Target, cyclic pyranopterin monophosphate synthase: MELTHFDKDGNARMVDVGHKAITDRMAVAEGFITVNETIYKRIEEGTMKKGDVLSVAQLAAIMGAKQTSQLIPLCHPLALTKVDVHCQLVPDTWQIKITAMVKTRGQTGVEMEALTAVHVGLLTIYDMCKAVDKGMVIGPIYLVEKDGGKSGHFIRREAVDRNIHR

Starting nanobody: EVQLVESGGGLVQPGGSLRLSCAASDYIFAFNAIGWYRQAPGKGREFVAAIYILGGTEYADSVKGRFTISRDNSKNTVYLQMNSLRAEDTAVYYCAAIINALRRYDYWGQGTQVTVSS

This is the structural model for those sequences.
Amino acid sequence: MELTHFDKDGNARMVDVGHKAITDRMAVAEGFITVNETIYKRIEEGTMKKGDVLSVAQLAAIMGAKQTSQLIPLCHPLALTKVDVHCQLVPDTWQIKITAMVKTRGQTGVEMEALTAVHVGLLTIYDMCKAVDKGMVIGPIYLVEKDGGKSGHFIRREAVDRNIHR
Amino acid sequence: EVQLVESGGGLVQPGGSLRLSCAASDYIFAFNAIGWYRQAPGKGREFVAAIYILGGTEYADSVKGRFTISRDNSKNTVYLQMNSLRAEDTAVYYCAAIINALRRYDYWGQGTQVTVSS
Repeated sequence: MELTHFDKDGNARMVDVGHKAITDRMAVAEGFITVNETIYKRIEEGTMKKGDVLSVAQLAAIMGAKQTSQLIPLCHPLALTKVDVHCQLVPDTWQIKITAMVKTRGQTGVEMEALTAVHVGLLTIYDMCKAVDKGMVIGPIYLVEKDGGKSGHFIRREAVDRNIHR
Repeated sequence: EVQLVESGGGLVQPGGSLRLSCAASDYIFAFNAIGWYRQAPGKGREFVAAIYILGGTEYADSVKGRFTISRDNSKNTVYLQMNSLRAEDTAVYYCAAIINALRRYDYWGQGTQVTVSS
């Protein structure tokens, strides 16, 4: 019921995870940046080149996952066993999607690492394109799926519609 | 360009089996949830099964125990194994990729017909 990052005196604290089992833990996050047609087309054309915007964003996202505990002060440092990042063009809405899947074998989850990866990747796209248009919108960004640990499997279920009528 | 192609539909007797495939032209399946839906004549599309990025699965109550969804990322393909087929399973079956988890069903295949009859 209560927030776990405060002690009984109201001071910030890292949660003690030393008693938790070492298990395989995975998380997936995704997020979007909305650009304009000009930026979208330039990014699309650039994917035919070595070192394009999306390749730089992918590398930045991987670095972001690895730096999570340095950015989010109460997160535990974790040894990541896998960081997969994918950038995808979404033409219907002039968006770029970043998906990050992170794995560890450890005592706490990697939700924050997946979320941080997406944030840093999207910030990198913004930075590289802002000379053309500063009006880009980052978001939404959210956890999609998580597996491992005591809380089990989380799936963002609103993505699955049981009844589609159009 | 995202293309989803269903295959494996056909005519089958009650109690029979079919395996549907959904293939993509790129690595979309490794990074997106994939769902199977079906539409009988005069009805809306109904959910059948889904497989999520980390391998979690979900089934409609009407198909639990009879249908199994699986994924082969090396072939960029999702399968729906349909056993113990009944007349009421007759429908066009569609696969869909969920690109935005806050919006439902962003990309759809053209569908494959499954007909269960004597």

Residues are numbered sequentially along each chain, not by an antibody scheme. The site lay across the target's strands and its tail. The binder's CDR1 rested on target H86 and T99, CDR2 on V28, E145 and I155, CDR3 on F32 and Y142, and the framework on V160 to I164. All structures and binding changes here were computed, not measured.

## Candidate 1

The predicted grip of F31W/Y52R/E58G/R103N tightened. In CDR1, W31 added contact with target D84. In CDR2, R52 gained a salt bridge to target D161 and a hydrogen bond to the R156 backbone, while G58 gave up the salt bridge to R157. N103 only grazed the target, and the framework gained hydrogen bonds to the tail. No substitution could be credited alone, and together they became the working design.

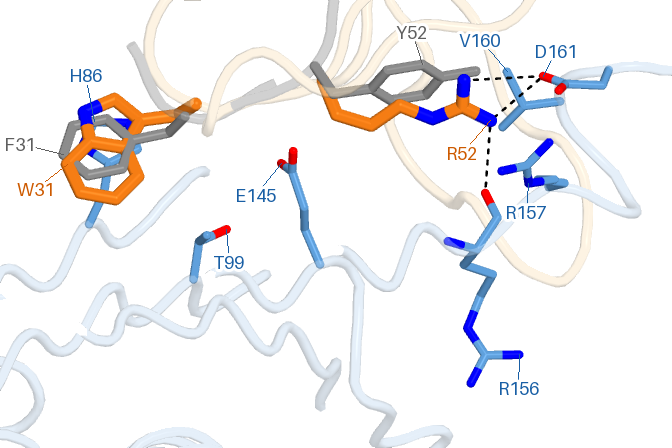
Y52R and F31W near target H86, T99, R156 and D161, with old side chains gray, new ones orange and target residues blue. Dashes in these pictures mark polar contacts in a single prediction; the description keeps to bonds found in a majority of the models.

## Candidate 2

Under W31L/R52L/I53V/L54I, predicted binding was worse. L52 could not keep arginine's polar bonds, L31 traded target D84 for V85, and I54 no longer reached M101 or K146. V53 retained its contacts. Framework hydrogen bonds to the tail also disappeared, so the cost was probably shared.

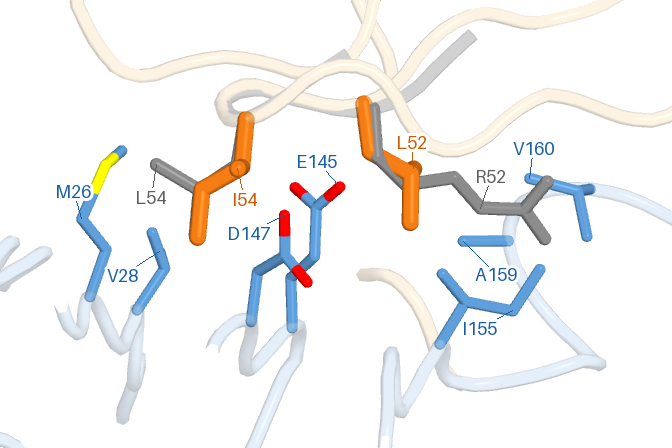
L54I and R52L near target M26, V28, E145 and I155.

## Candidate 3

Y105G looked like a large step backward, with no reliable complex predicted. This CDR3 tyrosine had lain against target V90 and D92 and hydrogen-bonded to D92. Glycine removed both ring and hydroxyl, and may also have loosened the loop.

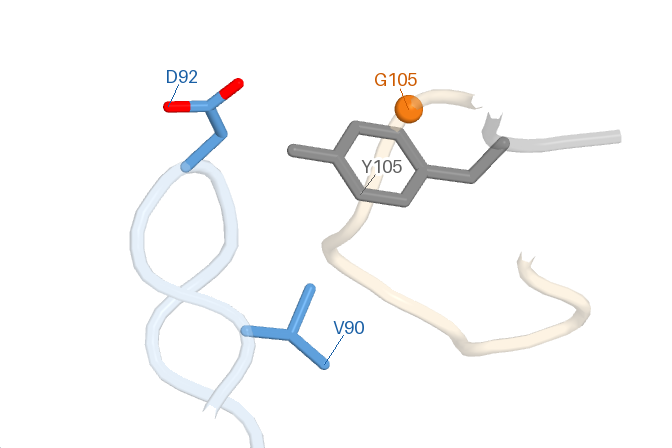
Y105G overlaid on the earlier pose, beside target V90 and D92.

## Candidate 4

The short version for N100D: likely worse binding. The CDR3 aspartate kept asparagine's contact with target F32 and its hydrogen bond to Y142, but placed a negative charge near E30. With the shape almost unchanged, repulsion was the probable cause.

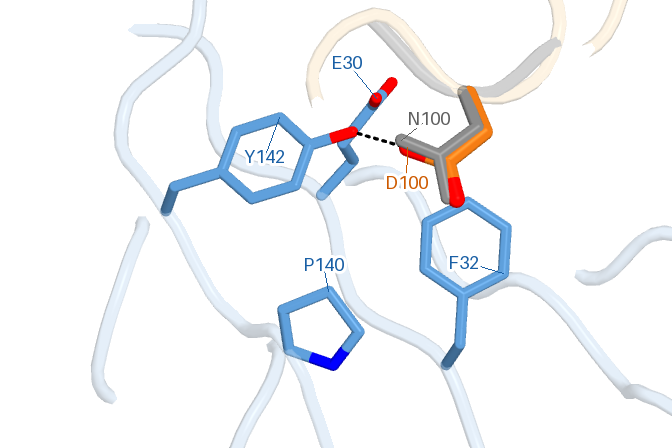
N100D among target E30, F32, P140 and Y142.

## Candidate 5

The modelled grip of G56Y neither tightened nor loosened. The CDR2 tyrosine touched target D147, H153 and I155 and hydrogen-bonded to D147. However, glycine's backbone bond to E145 was lost, and binder L54 drew away from A27 and K146. The changes seemed to cancel, and G56 was kept.

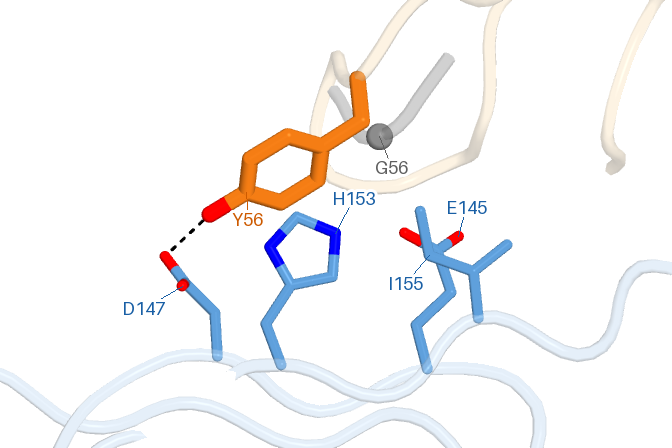
G56Y beside target E145, D147, H153 and I155.

## Candidate 6

Under W31E/G55S/Y105W/Y107D, predicted binding was far worse, and no dependable pose emerged. E31 would have replaced a ring with an acid near target D84, while W105 lacked the hydroxyl that had bonded to D92. S55 may have strained CDR2 beside target E145. Y107 had only brushed the target.

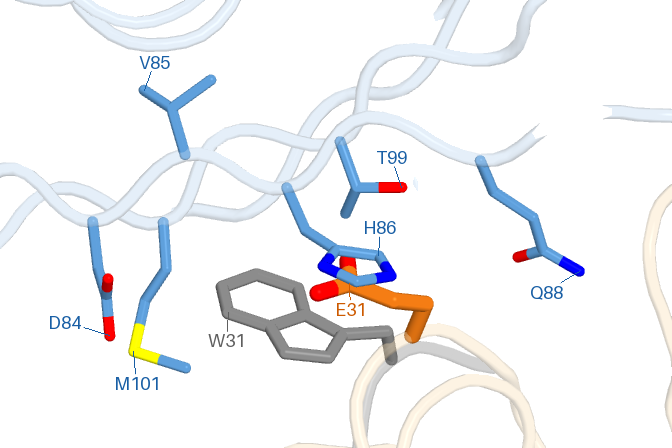
W31E overlaid on the earlier pose, near target D84, H86 and T99.

## Candidate 7

N32D/G58T/I98Y/R104K looked like a major setback in the prediction, leaving the binder's placement uncertain. N32 had hydrogen-bonded to target K97, I98 had rested on V160, and R104 had bonded to the A159 backbone; G58 had made little contact. Tyrosine may have crowded the tail, but the old contacts did not identify a cause.

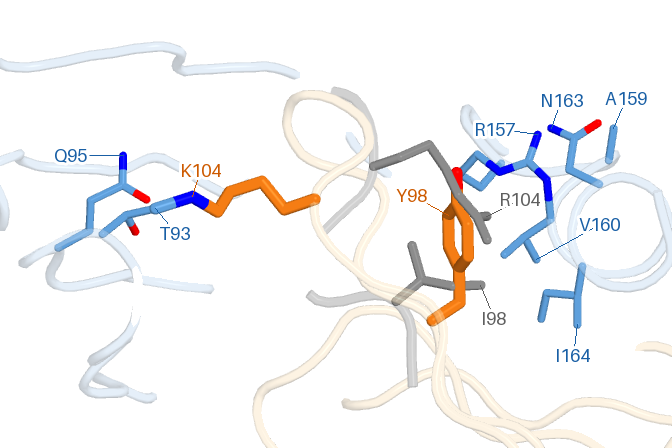
R104K and I98Y near target A159, V160 and I164.

## Candidate 8

The short version for R52Y: likely better binding. The restored tyrosine gave up the salt bridge to target D161, but kept the hydrogen bond to the R156 backbone and added packing against V144 and R156. A broad ring with a polar tip apparently suited this surface better than a charge, suggesting that Candidate 1 had gained despite its arginine. This became the working design.

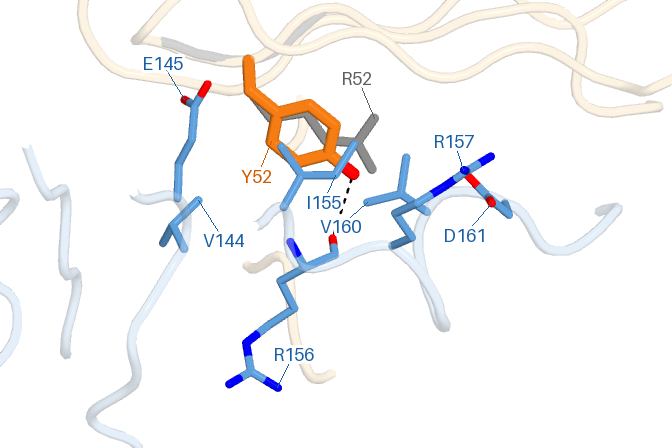
R52Y among target V144, E145, I155, R156 and D161.

## Candidate 9

The predicted grip of W31Q/N32Y/T57S loosened sharply, with no trustworthy pose. Q31 removed the ring lying over target H86 and T99, and Y32 put a bulky group where asparagine had bonded to K97. Since T57 had hardly met the target, the CDR1 substitutions were the likelier culprits.

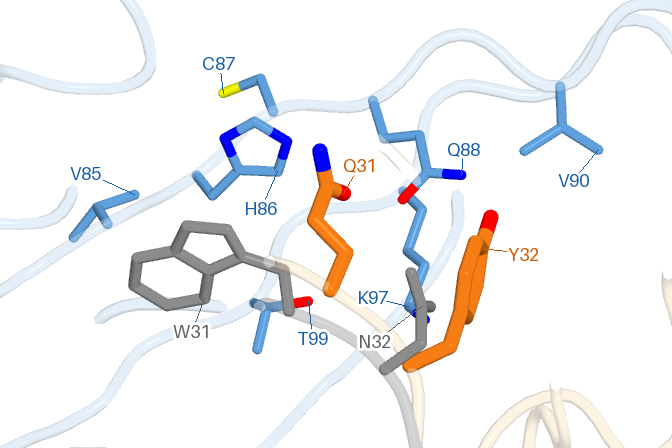
W31Q and N32Y overlaid on the earlier pose, near target H86, K97 and T99.

## Candidate 10

Under W31F/Y52G/L102V/R104G, computed binding was worse. F31 and V102 kept their predecessors' partners, and G104 exchanged a bond to target A159 for a backbone bond to R162. G52 lost tyrosine's broad packing and its bond to R156, which seemed the most likely cost.

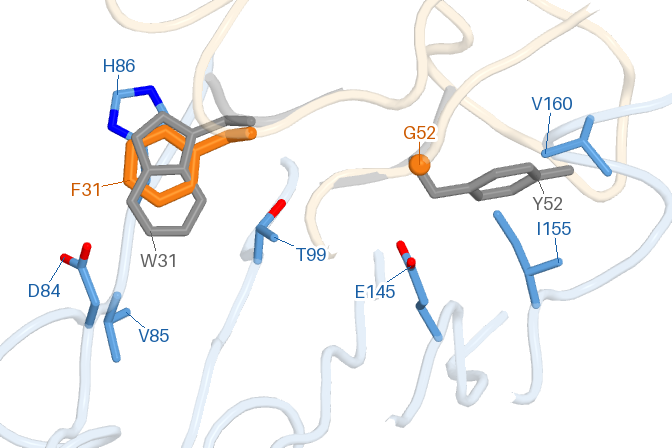
W31F and Y52G near target H86, T99, E145 and I155.

## Candidate 11

W31S/L54I/I99M/R104V looked like a large step backward, as no credible complex was predicted. S31 removed the CDR1 ring, and I54 altered the shape that had fitted among target M26, V28 and M101. V104 could not supply arginine's bond to target A159, whereas I99 had bonded through its backbone. The effects could not be separated.

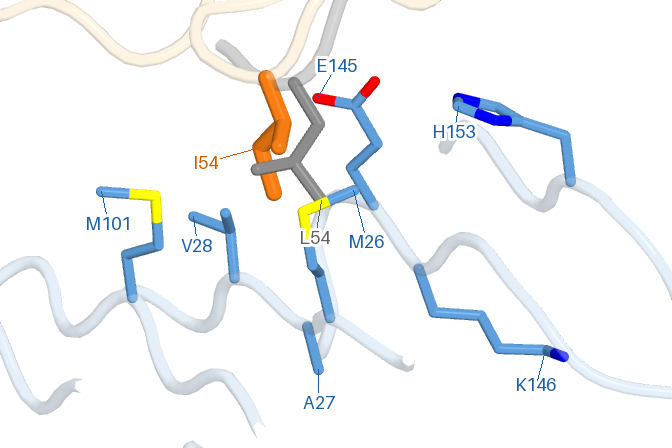
L54I overlaid on the earlier pose, among target M26, V28, M101 and E145.

## Candidate 12

The short version for I99V/L102N/R104S/Y105F: likely worse binding. Within CDR3, V99 added packing on target K97, but N102 lost P140 and S104 made no lasting contact. F105 still lay against V90 and D92, without the hydrogen bond. Losing that hydroxyl and leucine's nonpolar surface may both have mattered.

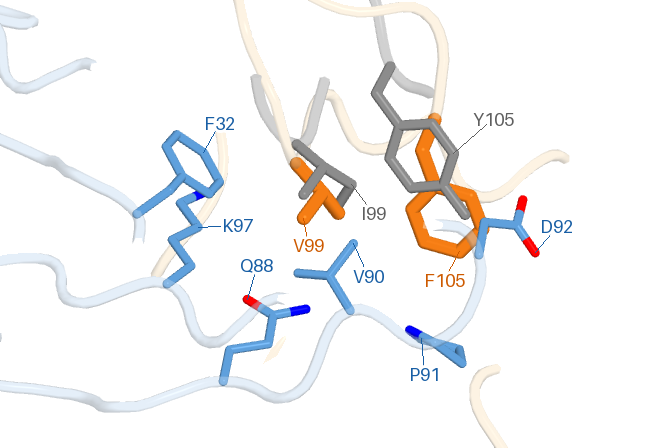
I99V and Y105F near target V90, P91, D92 and K97.

## Candidate 13

The predicted grip of W31F/G58V/R104G tightened. F31 covered the same target residues as tryptophan, and V58 packed against I155 and R157, which glycine had only skimmed. G104 lost the bond to target A159, but binder A101 formed a backbone bond there and L102 reached E158.

W31F and R104G had also appeared in Candidate 10, which pointed to Y52G or L102V as the problem there. Valine's packing plausibly helped here, though it was not tested alone. This became the working design.

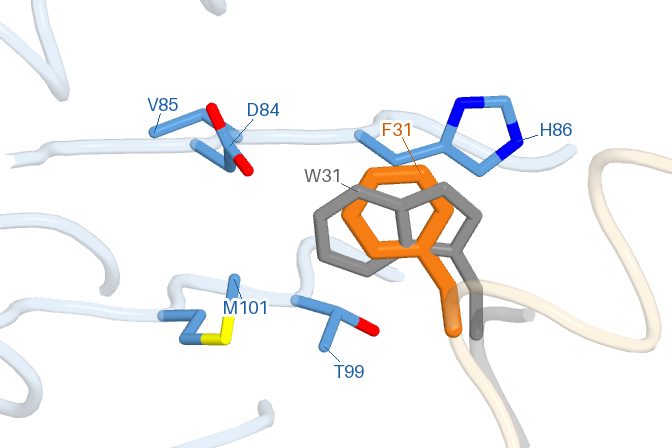
W31F beside target D84, H86 and T99.

## Candidate 14

Under F31S/L54K/V58P, predicted binding was far worse, with no settled pose. S31 lacked the ring, K54 brought a charge to the largely nonpolar patch of target M26, V28 and M101, and P58 could have distorted the binder's strand beside I155.

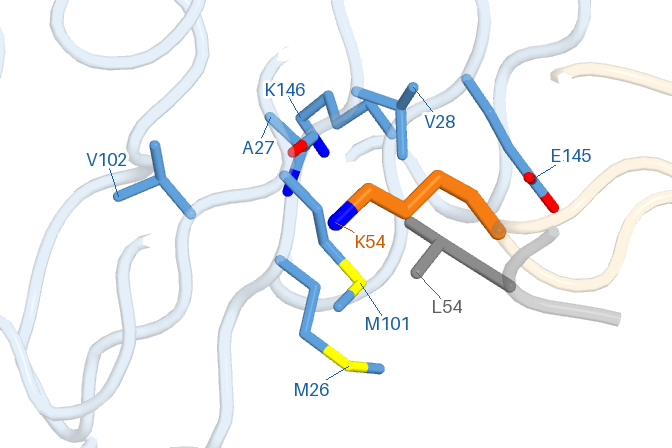
L54K overlaid on the earlier pose, near target M26, V28, M101 and K146.

## Candidate 15

L54S/G55M/V58T/D106N looked like a steep decline in the prediction. S54 added a hydrogen bond to target E145 but kept packing only on M26. M55 lost glycine's backbone bond to E145, T58 scarcely reached R157, and N106 lost a marginal contact. CDR1 also shed contacts. The new bond apparently could not offset the lost packing.

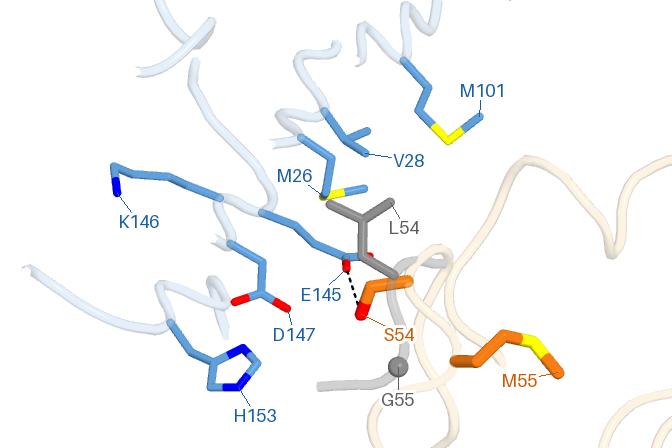
L54S and G55M near target M26, V28, M101 and E145.

## Candidate 16

The short version for F31R/Y52K/A101Y/L102W: likely much worse binding, with no convincing placement. Flexible, charged side chains replaced the rings on target H86 and I155. Y101 and W102 added bulk where the CDR3 backbone had bonded closely to target E30 and Y142, so crowding was also plausible.

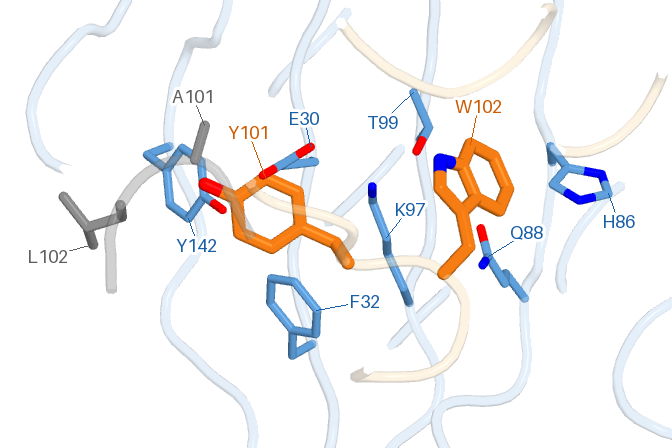
A101Y and L102W overlaid on the earlier pose, near target E30, F32 and Y142.

## Candidate 17

The modelled grip of N32S/L54K/G56T/Y107L loosened greatly, and the pose was unresolved. S32 may have been too short to bond to target K97, and K54 again replaced a well-packed leucine. T56 could have disturbed backbone bonds to E145 and H153, although tyrosine had been tolerated there. Y107 had made only glancing contacts.

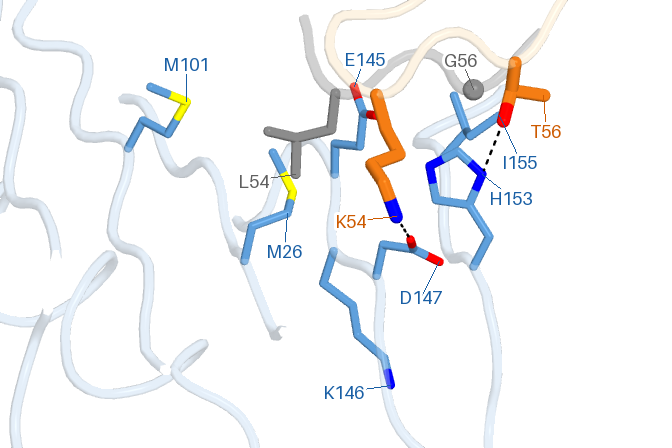
L54K and G56T near target M26, M101, E145 and H153.

## The final design

Candidate 13 was the best overall: EVQLVESGGGLVQPGGSLRLSCAASDYIFAFNAIGWYRQAPGKGREFVAAIYILGGTVYADSVKGRFTISRDNSKNTVYLQMNSLRAEDTAVYYCAAIINALNGYDYWGQGTQVTVSS

Its predicted binding was far better than the start's, with a confidently modelled interface. Positions 31 and 52 had reverted, leaving E58V/R103N/R104G as the net change.

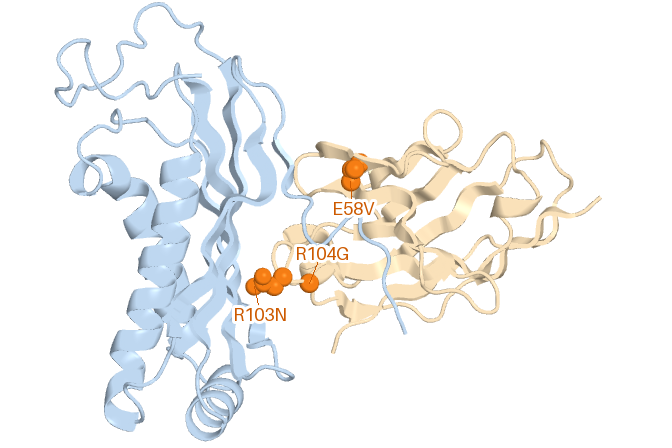
The final complex, with the target pale blue, the binder pale orange and side chains that differ from the start as orange spheres.

## What the target wants

The clearest evidence came from single substitutions. The predictions favored tyrosine over arginine at binder position 52, against target I155 and R156; tyrosine over glycine at 105, against V90 and D92; and neutral asparagine over aspartate at 100, near E30. Extra bulk at 56 brought no gain.

Less directly, they favored an aromatic ring at binder position 31 over target H86 and T99, leucine at 54 among M26, V28 and M101, and valine at 58 against I155 and R157. The best design also kept N32 bonded to target K97, G55 and a small A101 making backbone bonds, L102 on P140 and Y142, and its framework along the tail. Position 104 did not need arginine.

The changes to avoid, by these predictions, were an acid near target E30, stripping the rings from binder positions 31, 52 or 105, and trading the leucine at 54 for a polar, charged or β-branched side chain.